# Mutating a minibinder against a PadR family regulator

The binder in this tutorial covers a largely helical surface of a PadR family transcriptional regulator from Actinomycetes. That surface brings together the start of the target chain, a later helix and the loop that follows it, mixing hydrophobic side chains with charged ones.

Target sequence: MREFQRGVIRVHVLHHAEEEEIHGAWMTEELARHGYRISPGTLYPTLHRLEADGLLTSRQVVVDGRTRRLYRATDAGRAALAEDRAALAELAREVLGPHRSQWPRHGSTPADDAAAPIGNSRTSGGRSSDSGSR

Starting binder, 83 residues: GREARMAAADKEQKELELKLHTKLGIYGNRLDRMERRLEASGRFSPEEVEARVQRAGDRYLQSWAPDLRRILELEAELEELAQ

All structures here are computed, and each mutation's effect on binding is a model's estimate, not a measurement. Every mutant is made from the running best, initially the starting binder, and compared with it. Mutations always belong to the binder.

## Q54R

Q: Binder Gln54, in the second helix, hydrogen-bonds to the backbone of target Trp103. What happens with a longer, positively charged arginine?

A: The calculation is indifferent. Arg54 finds no lasting partner, and the hydrogen bond from binder His21 to the backbone of target Asp84 also disappears. Neither bond seems essential, and Gln54 stays.

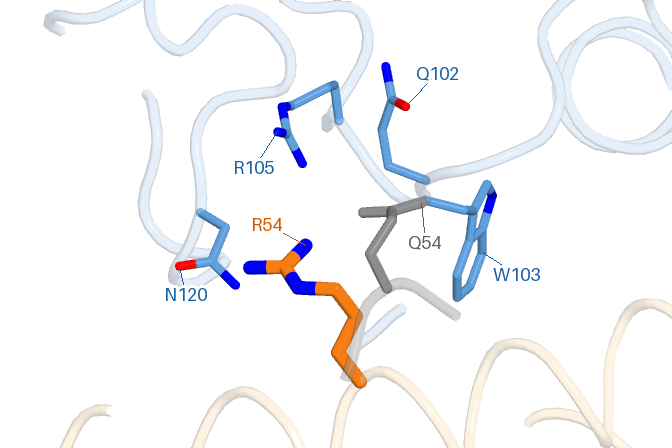
Q54R near target Gln102, Trp103 and Arg105, with the old side chain gray, the new one orange and target residues blue. Here and below, any dashes link polar atoms that lie close in one sampled model; only those that persist from model to model count as bonds in the text.

## Q62S

Q: Further along that helix, binder Gln62 only brushes target Val95 and Arg100. How does a small serine compare?

A: It comes out about even and is not kept. Ser62 makes no persistent contact, but the glutamine probably had little to lose.

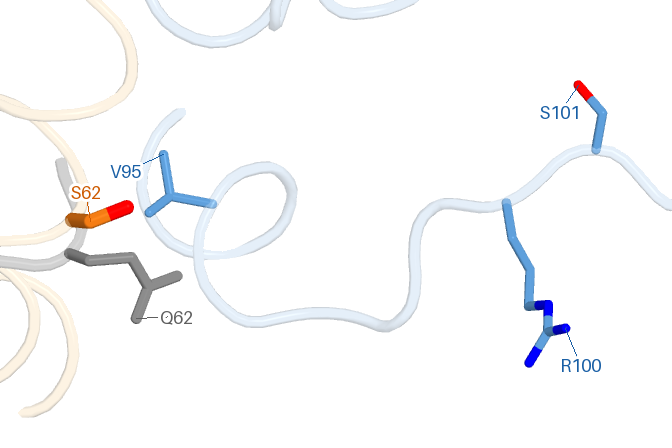
Q62S with target Val95, Arg100 and Ser101.

## N29A

Q: Binder Asn29, in the first helix, rests against target Met1. What does trimming it to alanine do?

A: The mutant is neither favored nor disfavored, so Asn29 remains. Ala29 loses the contact, the binder settles differently, and its His21 parts from target Asp84 and Leu88. The Met1 contact appears to be worth little.

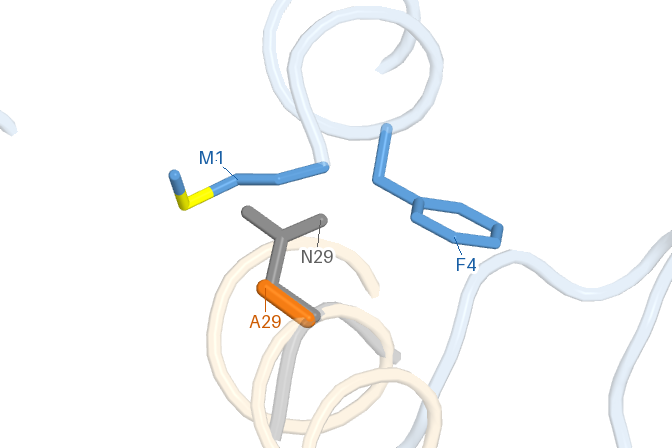
N29A near target Met1 and Phe4, with the old binder laid onto the new pose.

## L18W

Q: Binder Leu18, in the first helix, nestles against target Val11, His12 and His15. How does tryptophan fare there?

A: It is disfavored by the calculation and dropped. Trp18 keeps target His12 and His15, reaches His16 and hydrogen-bonds to His34, but gives up Val11. Binder His21 also loses its bond to target Asp84, and binder Leu61 leaves target Gln102. The broad ring probably fits less well than leucine, and a new hydrogen bond need not make up for that.

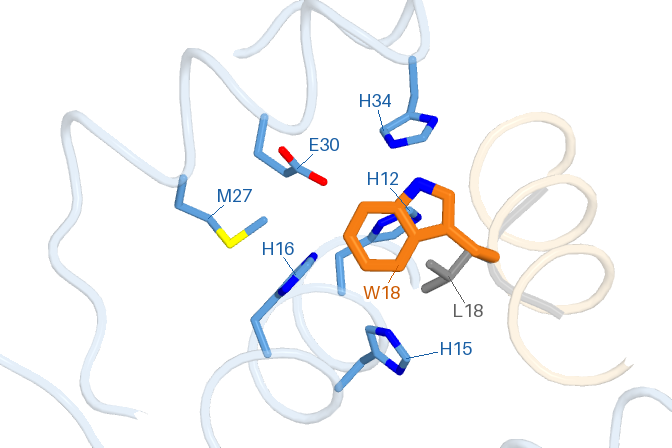
L18W among target His12, His15, His16 and His34, with the old binder laid onto the new pose.

## N29S

Q: Back at binder Asn29, which leans on target Met1, what about serine, smaller but still polar?

A: Again the calculation has no preference, and Asn29 is retained. Ser29 merely grazes target Phe4. With alanine and serine both neutral, this position seems to contribute little.

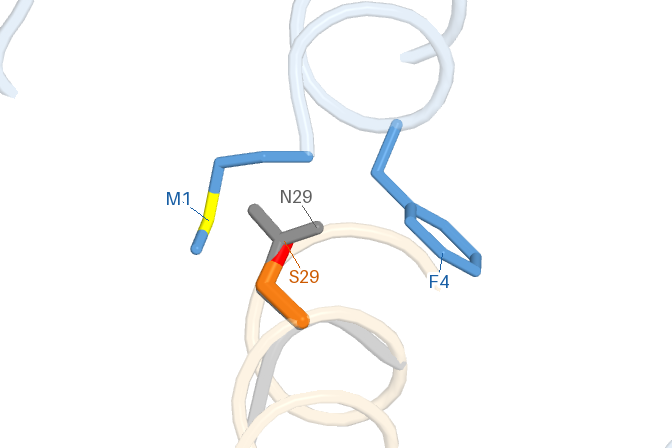
N29S beside target Met1 and Phe4, with the old binder laid onto the new pose.

## D58Y

Q: Binder Asp58, in the second helix, touches target Gln102 and hydrogen-bonds to the backbone of Trp103. What follows from an aromatic tyrosine?

A: The result is a draw, leaving Asp58 in place. Tyr58 lies against target Arg100 instead, while binder His21 loses its Asp84 bond and binder Leu61 its Gln102 contact. The new packing may offset the losses, or none of these contacts may matter much.

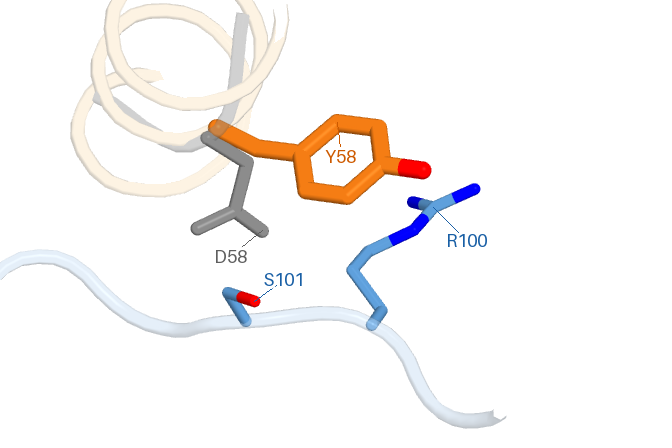
D58Y near target Arg100 and Ser101, with the old binder laid onto the new pose.

## L31E

Q: Binder Leu31, in the first helix, sits against the target's Trp103. What if it becomes a negatively charged glutamate?

A: The calculation rates it about the same, and it is set aside. Glu31 only skims target Met1 and Arg2, and the binder repositions. Its Leu24 leaves target Leu91 and Trp103 for Met1, which binder Tyr27 also reaches. A salt bridge from binder Glu50 to target Arg105 breaks, while one forms from binder Lys14 to target Glu18. The rearrangement may compensate for the lost hydrophobic packing.

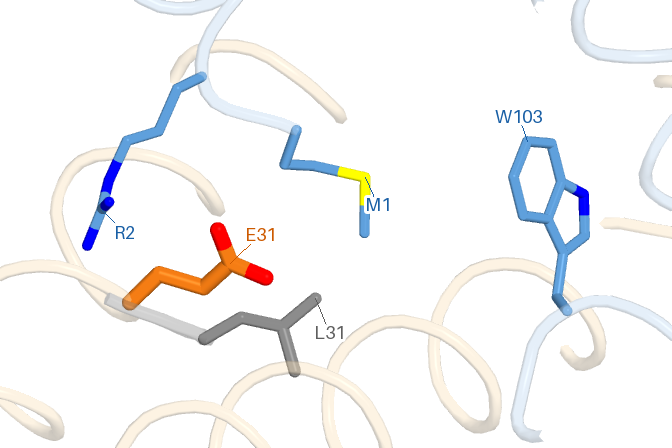
L31E with target Met1, Arg2 and Trp103.

## L68Q

Q: Binder Leu68, in the second helix, lies against target Ala92 and Val95. How does glutamine, similar in size but polar, perform?

A: This mutant is strongly disfavored by the calculation and discarded. The complex can no longer be modelled reliably, so no new contacts can be described. The likely cause is that burying an amide on this hydrophobic patch strips away its water without supplying hydrogen-bond partners.

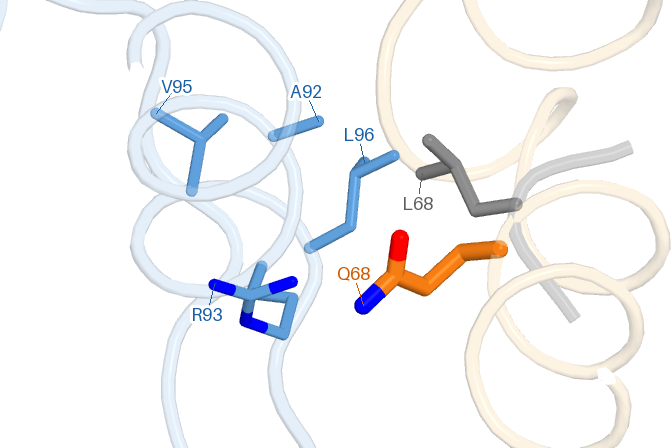
L68Q with target Ala92, Arg93, Val95 and Leu96.

## L20Y

Q: Binder Leu20, in the first helix, contacts target Leu88. What difference does tyrosine make?

A: Very little, by the calculation, so Leu20 stays. Tyr20 still meets Leu88. Binder Tyr27 and Arg69 pick up target Trp103 and Leu96 respectively, while binder Ile71 loses target Ala89. There seems to be room for a ring, but no reward.

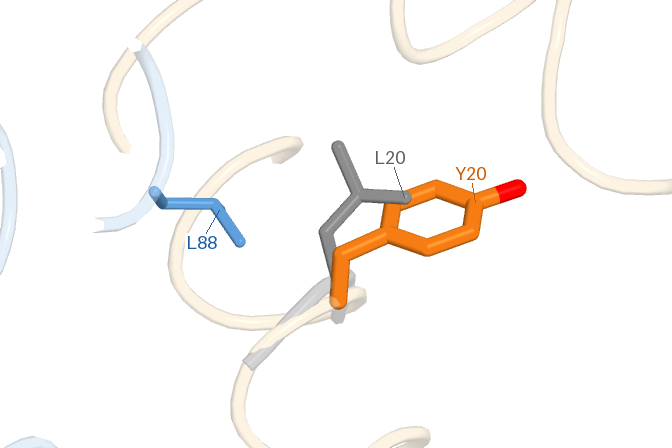
L20Y next to target Leu88.

## Q54L

Q: Binder Gln54 donates or accepts hydrogen bonds through its amide, here with the backbone of target Trp103. What does a nonpolar leucine bring?

A: The change is neutral and not adopted. Leu54 glances off target Gln102 and Arg105, and the binder moves. Its Asp58 loses the bond to Trp103 and its His21 leaves target Asp84 and Leu88, while its Tyr27 gains Trp103 and its Ile71 gains Leu88. As with arginine, the bond at position 54 looks dispensable.

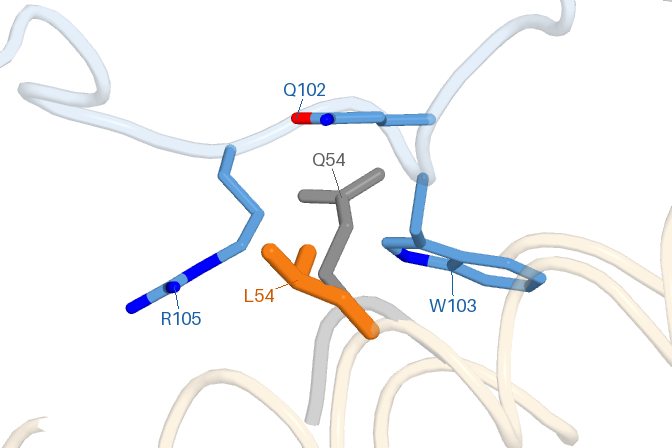
Q54L beside target Gln102, Trp103 and Arg105.

## I71L

Q: Binder Ile71, in the second helix, touches target Ala89. What comes of switching to its isomer, leucine?

A: The mutant is favored by the calculation and becomes the running best. Leu71 rests on target Leu88 instead, although binder His21 loses its Asp84 bond and binder Leu61 its Gln102 contact. Leucine branches farther from the backbone, which may let it fit Leu88 more closely, and it generally suits a helix better.

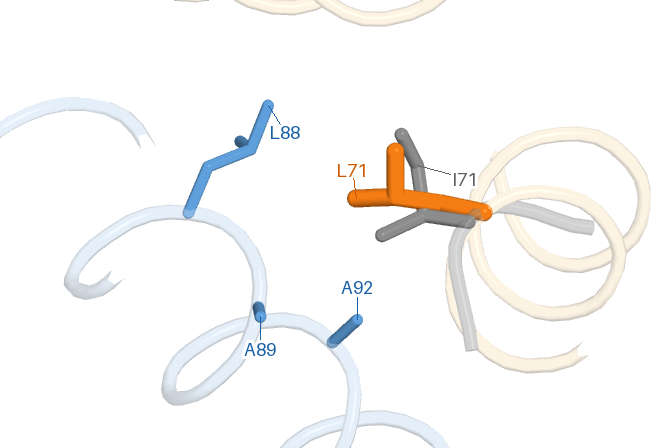
I71L with target Leu88, Ala89 and Ala92, with the old binder laid onto the new pose.

## H21N

Q: In the running best, which now carries I71L, His21 of the first helix lies among target Phe4, Val11, Asp84 and Leu88. How does a smaller asparagine do?

A: The calculation calls it even, and His21 remains. Asn21 retains only Val11. As the binder adjusts, its Leu24 leaves target Phe4, its Leu61 reaches target Ser101 and Gln102, and its Gln62 hydrogen-bonds to Ser101. Those gains may balance the missing ring.

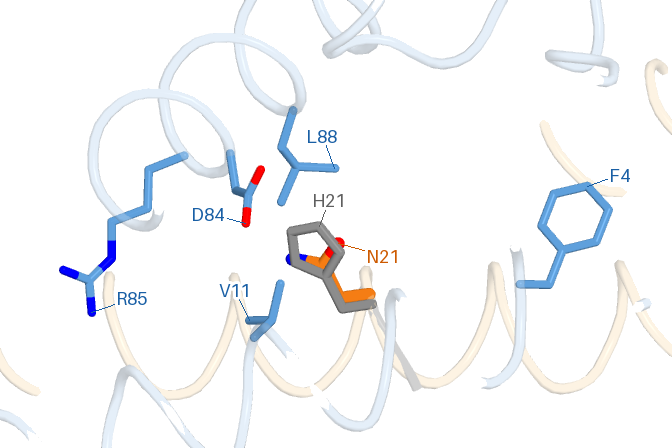
H21N among target Phe4, Val11, Asp84 and Leu88.

## L68I

Q: Binder Leu68 now covers target Ala92, Val95 and Leu96. What is the effect of isoleucine?

A: The two are roughly equal in the calculation, so leucine stays. Ile68 covers the same patch. Binder His21 regains its Asp84 bond, binder Asp58 and Leu61 meet target Ser101 and Gln102 respectively, and binder Leu72 loses target Ala89. Taken with L68Q, this suggests that hydrophobicity matters more here than exact branching.

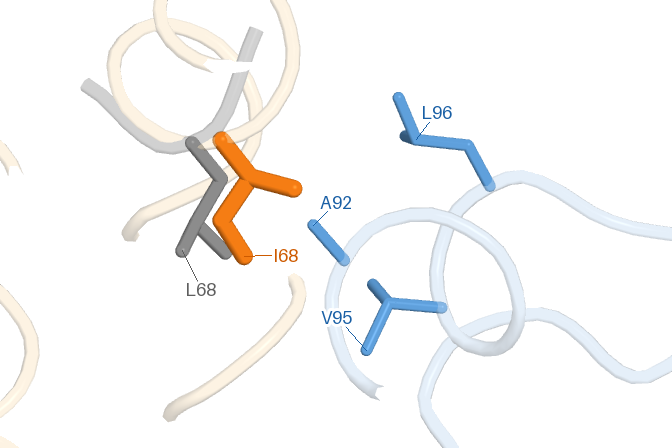
L68I against target Ala92, Val95 and Leu96.

## E35Q

Q: Binder Glu35, in the first helix, has no consistent partner on the target. What does removing its charge with glutamine do?

A: The prediction hardly moves, and the mutation is left behind. Gln35 has no partner either, so this charge probably lies outside the working interface.

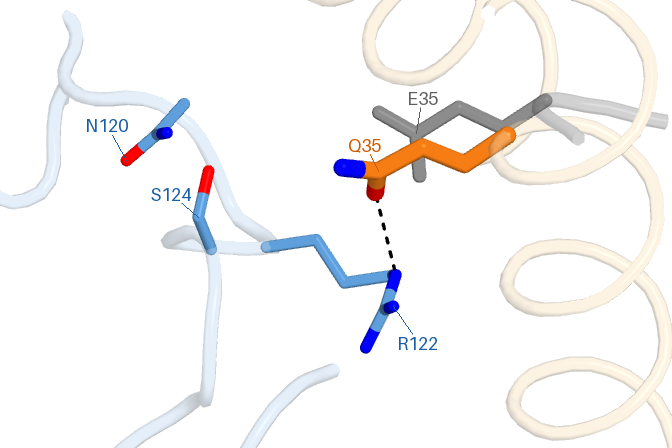
E35Q with target Asn120, Arg122 and Ser124.

## E17S

Q: Binder Glu17, in the first helix, lies against target Arg85 and Leu88 and forms a salt bridge with Arg85. How does serine fare?

A: Serine is favored by the calculation, and E17S joins I71L in the running best. Ser17 has only fleeting contact with Arg85 and Leu88. Binder His21 recovers its bond to target Asp84, and binder Lys14 leaves target His15. These contacts do not clearly explain the gain. Perhaps holding a charged glutamate beside Leu88 cost more than the salt bridge repaid.

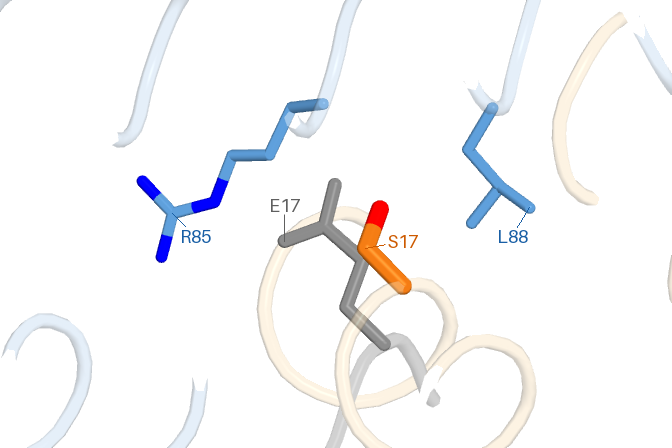
E17S near target Arg85 and Leu88.

## A65V

Q: Binder Ala65, in the second helix, just reaches target Leu96. What happens with a bulkier valine?

A: The calculation favors neither, and Ala65 is kept. Val65 does make fuller contact with Leu96, but the gain may be small or offset by valine's poorer fit to helices.

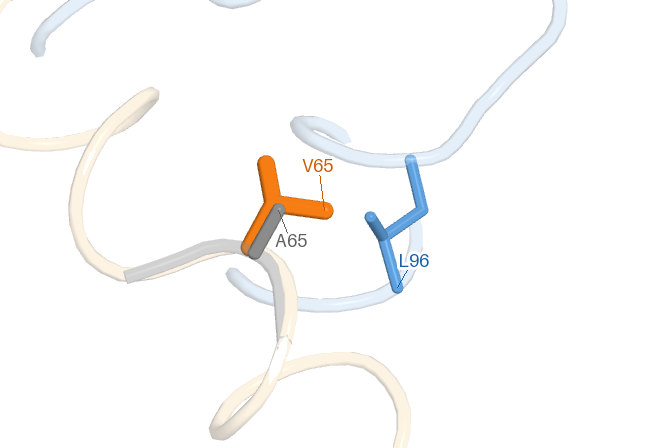
A65V beside target Leu96.

## Y27H

Q: Binder Tyr27, in the first helix, lightly touches target Trp103. How does histidine's smaller ring compare?

A: It is a tie, so Tyr27 stays. His27 settles against Trp103. Binder Asp32 meets target Phe4, and binder Glu50 and Asp58 form salt bridges with target Arg105 and Arg100 respectively. Meanwhile Asp58 loses its bond to Trp103, and binder Leu24 leaves target Leu91. The exchanges plausibly cancel.

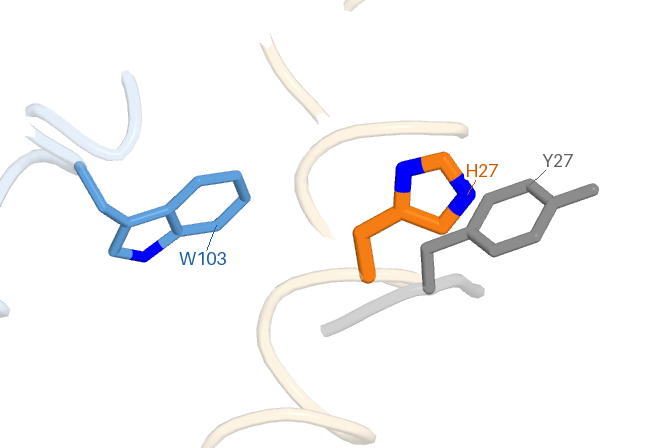
Y27H next to target Trp103.

## The resulting design

The overall best carries E17S+I71L. It is favored by the calculation over the starting binder, and its interface is predicted with confidence.

Final binder: GREARMAAADKEQKELSLKLHTKLGIYGNRLDRMERRLEASGRFSPEEVEARVQRAGDRYLQSWAPDLRRLLELEAELEELAQ

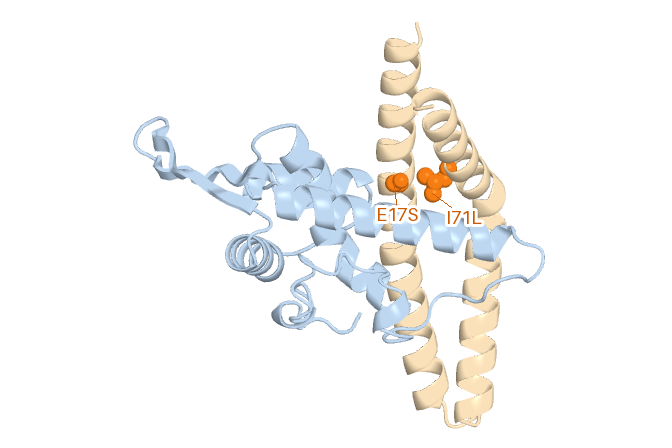
The whole final complex, with the target pale blue, the binder pale orange and side chains that differ from the start as orange spheres.

## What this target wants

The predictions favor hydrophobic side chains along the target helix running through Leu88, Ala92, Val95 and Leu96. Binder position 68 is the clearest case, accepting leucine or isoleucine but not glutamine. Facing target Leu88, binder position 71 does better with leucine than isoleucine, and position 17 with serine than glutamate. At position 18, against target Val11, His12 and His15, leucine is preferred to tryptophan.

In the final model, binder Leu24, Leu31, Tyr60, Leu61 and Trp64 surround target Trp103, and binder Leu72 lies on target Ala89, Ala92 and Arg93. Of these, only Leu31 is mutated here, with a neutral result, so the importance of the rest is inferred from structure. The same goes for the bond from binder Thr22 to target His12 and the salt bridge from binder Glu75 to target Arg93.

Binder positions 20, 21, 27, 29, 35, 54, 58, 62 and 65 tolerate the substitutions tried. The predictions argue against a polar residue at 68 or a bulky ring at 18, and against assuming that another hydrogen bond or salt bridge must improve a design.